# Minibinder variants against YtxJ

The target was the bacillithiol system redox-active protein YtxJ from Flavobacteriaceae.

Target sequence: MSTLFTPFTQAEQLENMLEESITKPVLIFKHSTRCGISRMVLKRFENSVEKYAQQYRLYYLDLLNYRELSNSIADKFEVVHESPQILVIKNGQVVHSASHYDILEINFEKFI

Starting binder sequence: SLNLDPAVYPTPDARNEAVHLASLMRGAERARRKIARLRRQGKDSPTDPRFRELREQYAPLQVEIGKSAAWLRALIAAQ

All structures and changes in binding were predicted by computation, and none was checked by experiment.

## 1. H20R

Binder His20, on helix 1, rested against target Cys35. With H20R, the binder was predicted to bind far less avidly than its parent, the starting design. No reliable binding pose emerged, perhaps because a long, charged arginine could not fit where the compact ring had sat.

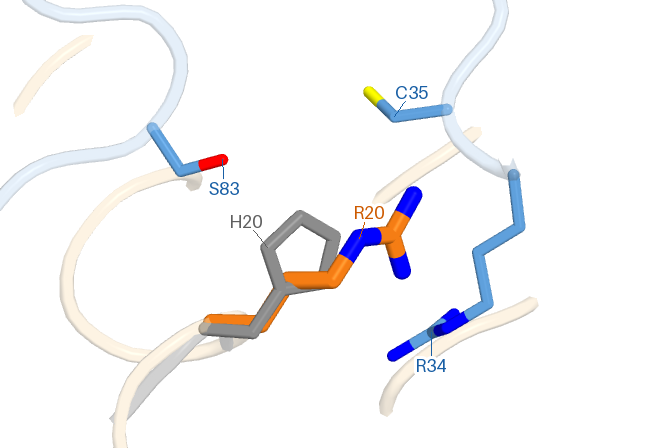
H20R overlaid on the parent's pose near target Arg34, Cys35 and Ser83, with the old side chain gray, the new one orange and target residues blue. Only one of the repeated predictions is pictured each time, with dashes for its possible hydrogen bonds; the text counts only contacts that most of the models share.

## 2. N16D

Binder Asn16, on helix 1, lay against target Arg67. Grafting N16D onto the parent improved its predicted grip. Asp16 kept the contact and added a salt bridge to Arg67. That charge pairing may have outweighed two losses elsewhere: binder Ser23's backbone hydrogen bond to target His100 and binder Arg30's salt bridge to target Asp102. This variant became the parent.

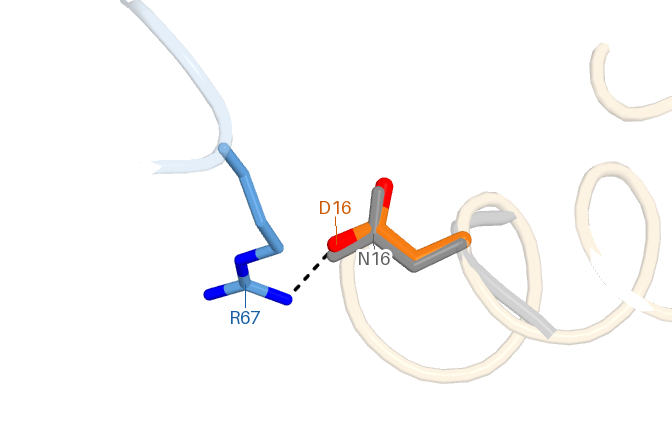
N16D beside target Arg67.

## 3. R26K

Binder Arg26, on helix 1, formed a salt bridge with target Glu82 and a hydrogen bond to the backbone of target His81. Predicted affinity with R26K was severely compromised, and the binder could not be placed with confidence. Lysine kept the charge, so arginine's reach and branched hydrogen-bonding group probably mattered.

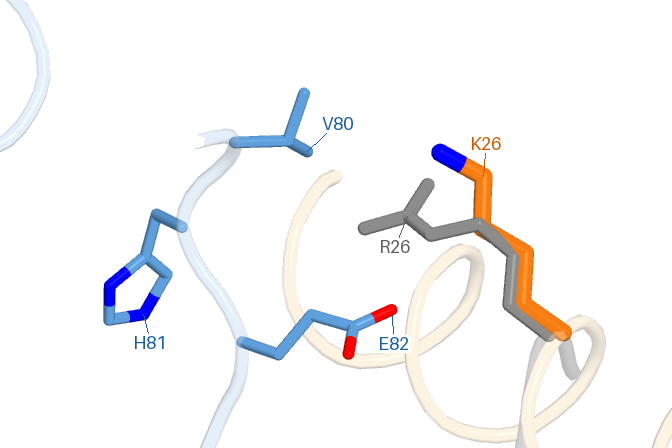
R26K overlaid on the parent's pose near target Val80, His81 and Glu82.

## 4. S23L

Binder Ser23, on helix 1, touched target Glu82 and hydrogen-bonded to target His100 and the Ser83 backbone. The S23L binder was expected to bind much less avidly than the parent. Its pose was uncertain, but leucine lacks the hydroxyl for those bonds and likely crowded a small polar site.

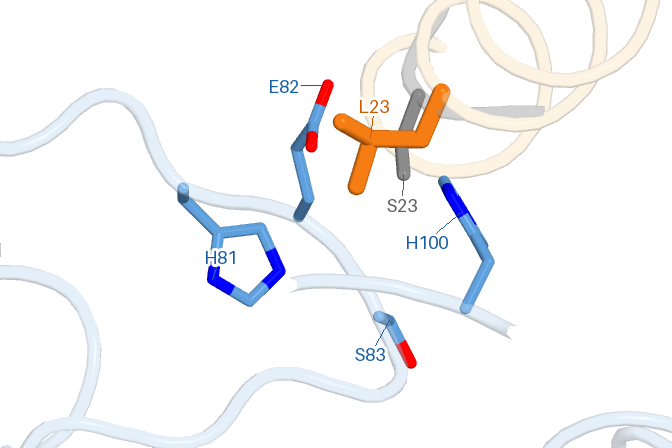
S23L overlaid on the parent's pose near target His81, Glu82, Ser83 and His100.

## 5. E64S

Binder Glu64, on helix 2, lay against target Cys35 and Ile37 and hydrogen-bonded to the Gly36 backbone between them. Introducing E64S greatly loosened the parent's modelled grip. No dependable complex was obtained; serine was probably too short to reach that backbone or cover its neighbours.

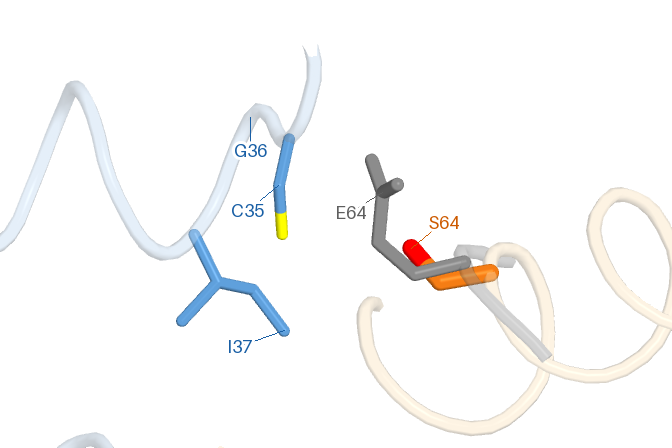
E64S overlaid on the parent's pose near target Cys35, Gly36 and Ile37.

## 6. A14T

Binder Ala14, on helix 1, had no consistent contact with the target. Predicted affinity with A14T was essentially unaltered. Threonine made no lasting contact either, suggesting that the position lay outside the interface. The parent kept alanine.

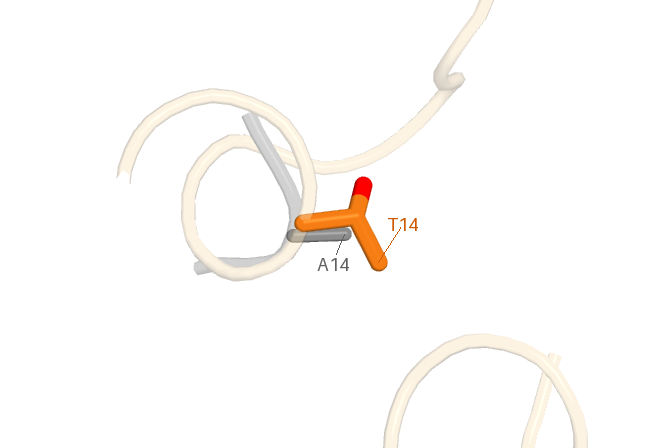
A14T, with no target residue near enough to draw.

## 7. E64H

This mutation put histidine in place of binder Glu64, which contacted target Cys35, Gly36 and Ile37. The E64H binder was predicted to bind far less avidly than the parent and had no well-defined pose. Since serine had also failed, the site seemed to need glutamate's combination of reach and a carboxylate able to accept a backbone hydrogen bond.

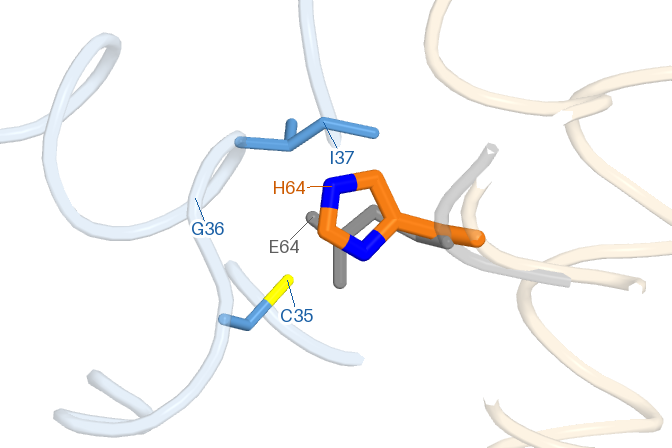
E64H overlaid on the parent's pose near target Cys35, Gly36 and Ile37.

## 8. G27N

Binder Gly27, on helix 1, only grazed target His100. Adding G27N to the parent sharply weakened its computed grip and left its placement in doubt. Glycine has no side chain, so asparagine may have obstructed the helix's close approach to the target.

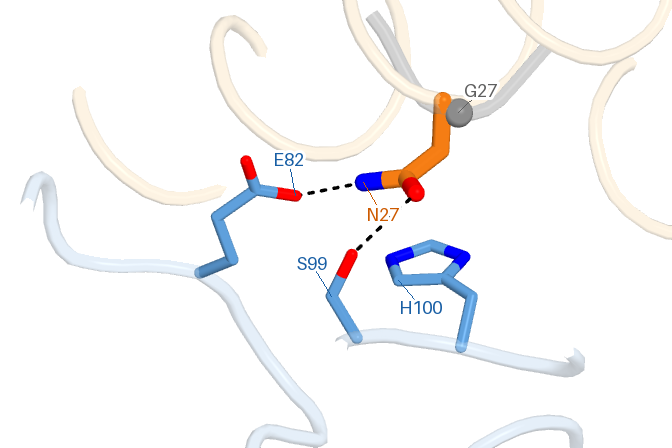
G27N near target Glu82, Ser99 and His100.

## 9. K34R

Binder Lys34, on helix 1, formed a salt bridge with target Asp102. Predicted affinity with K34R was improved. Arginine made the same bridge, so the contacts alone did not explain the gain, although its guanidinium group may have met the carboxylate at a better angle. The parent now carried N16D/K34R.

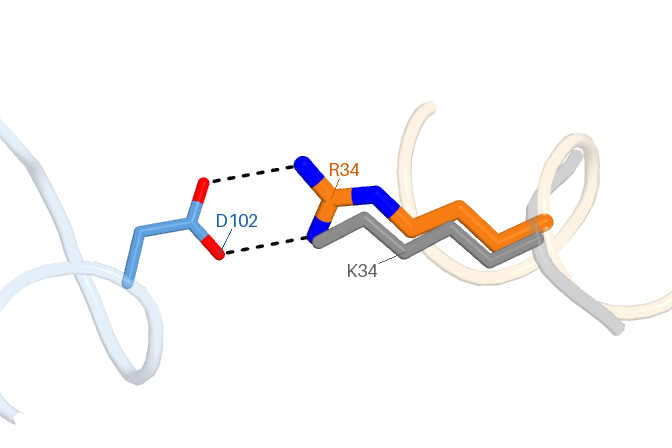
K34R beside target Asp102.

## 10. L61F

Binder Leu61, on helix 2, nestled against target Ile37 and Tyr101. With L61F, the binder was expected to bind more avidly than the parent. Phenylalanine kept both contacts and also reached target His100, suggesting that its broad ring covered this partly aromatic patch more fully. The gain came although binder Arg50 lost its salt bridge to target Glu105 and binder Lys67 drew near the like-charged target Arg39. N16D/K34R/L61F became the parent.

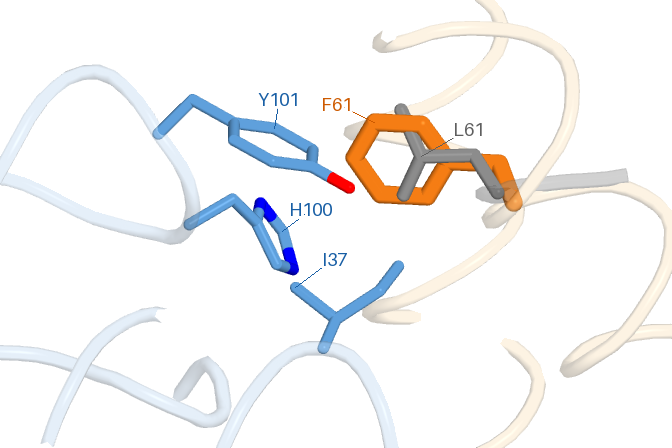
L61F among target Ile37, His100 and Tyr101.

## 11. D16N

Binder Asp16, which touched target Arg67 and paired with its charge, was returned to asparagine. D16N left the parent's predicted grip about the same. Asn16 kept the contact without the salt bridge, so the charge that had helped in trial 2 appeared less important with K34R/L61F present. The contacts did not show why. Asp16 was retained.

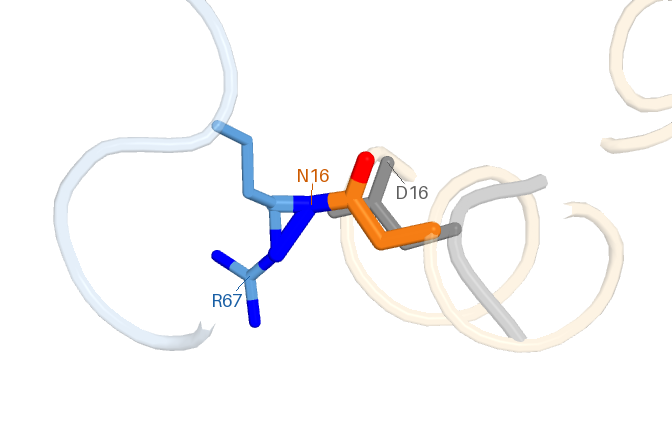
D16N beside target Arg67.

## 12. E17Q

Binder Glu17, on helix 1, had formed a salt bridge with target Arg34 in the starting design but only brushed it in the parent. Computed affinity with E17Q was badly compromised. Gln17 hydrogen-bonded to target His100 instead, a change of partner suggesting that the binder had shifted. The negative charge may have helped orient it, though such a faint contact did not explain so large a loss.

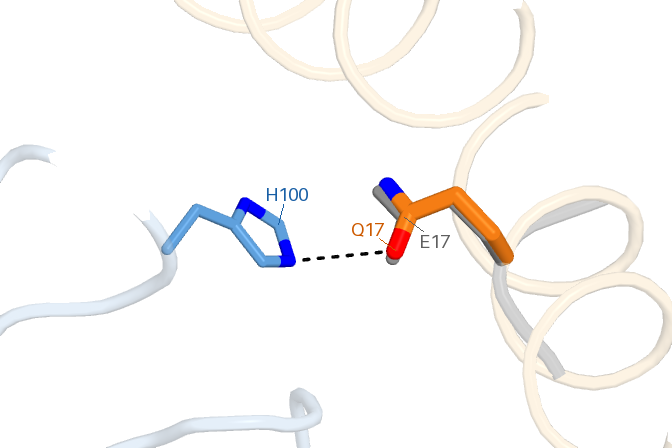
E17Q near target His100, with the parent overlaid on the variant's pose.

## 13. G27A

This mutation added a methyl group to binder Gly27, which lightly touched target His100. The G27A binder was predicted to bind much less avidly than the parent. Ala27 pressed against His100, and binder Arg30 lost its hydrogen bond to that histidine. Even a methyl group apparently took up enough room to disturb the neighbouring interactions.

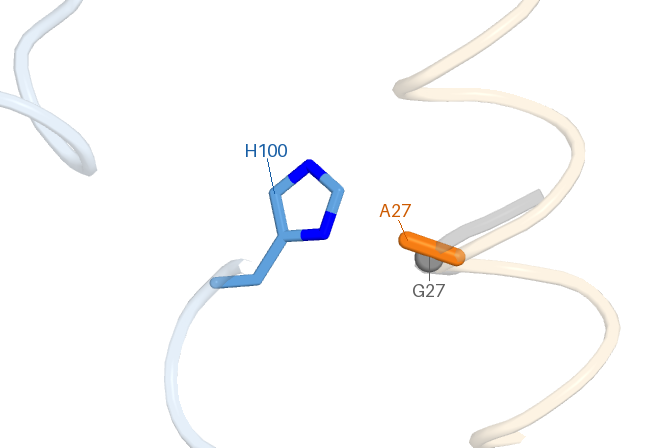
G27A beside target His100.

## 14. D16H

Histidine replaced binder Asp16, the salt-bridge partner of target Arg67. Grafting D16H onto the parent left its modelled grip roughly unchanged. His16 lost the bridge but lay against target Leu63, Leu64 and Arg67, while binder Arg50 regained its bridge to target Glu105. These changes may have balanced out, or the position may simply have been tolerant, as D16N suggested. The parent kept Asp16.

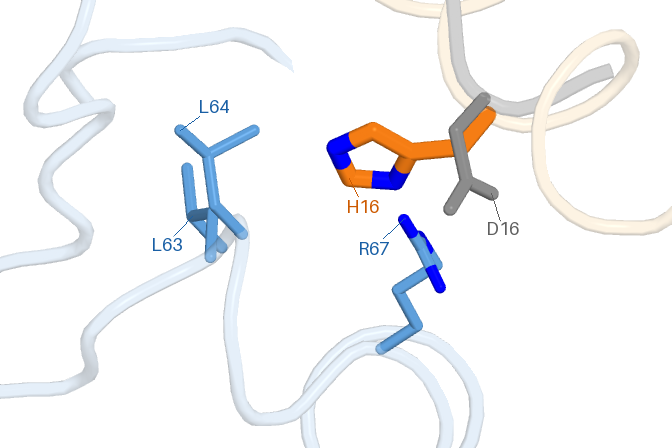
D16H near target Leu63, Leu64 and Arg67.

## 15. G27T

Threonine replaced binder Gly27, at the edge of target His100. Predicted affinity with G27T was greatly reduced, and no trustworthy pose was found. As with asparagine and alanine, the likeliest cause was a lack of room for a side chain.

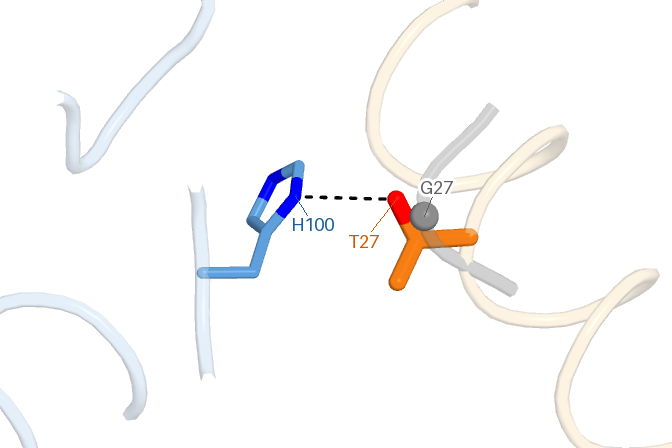
G27T beside target His100.

## 16. W71Y

Binder Trp71, on helix 2, made only glancing contact with target Arg34. The W71Y binder was expected to bind about as avidly as the parent. Tyrosine settled against that arginine, but either aromatic ring seemed adequate there. The mutation was not carried forward.

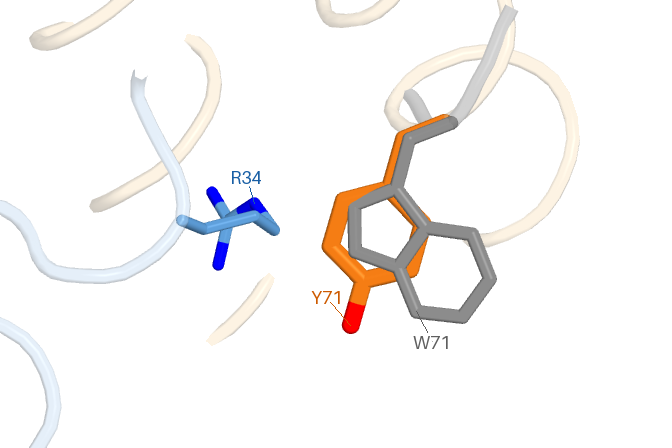
W71Y beside target Arg34.

## Final design and what the target favored

The best design carried N16D/K34R/L61F. It had a confidently modelled interface and was predicted to bind far better than the starting binder.

Final binder sequence: SLNLDPAVYPTPDARDEAVHLASLMRGAERARRRIARLRRQGKDSPTDPRFRELREQYAPFQVEIGKSAAWLRALIAAQ

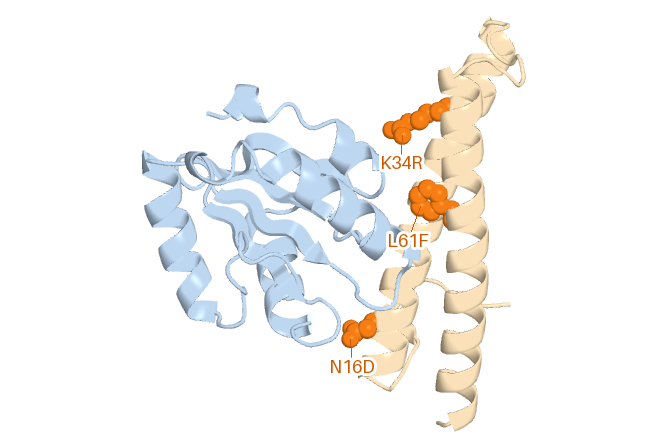
The final complex, with the target pale blue, the binder pale orange and the side chains changed by N16D/K34R/L61F as orange spheres.

On binder helix 1, the predictions favored a close-fitting polar face: His20 against target Cys35, a small hydroxyl at Ser23 for target Ser83 and His100, and glycine at position 27. Arginines suited the target's acidic residues, with binder Arg26 and Arg30 meeting Glu82 and binder Arg34 meeting Asp102, although Arg30 was never varied. An acid was preferred at binder position 17, whereas the benefit of one at position 16 depended on the rest of the design.

On binder helix 2, they favored an aromatic ring at position 61, against target Ile37, His100 and Tyr101, and glutamate at position 64, reaching the target's Gly36 backbone. Binder positions 14 and 71 each tolerated the one substitution tried.

The predictions argued against adding a side chain at binder position 27, leucine's bulk at 23, arginine at 20, lysine at 26, glutamine at 17, and serine or histidine at 64.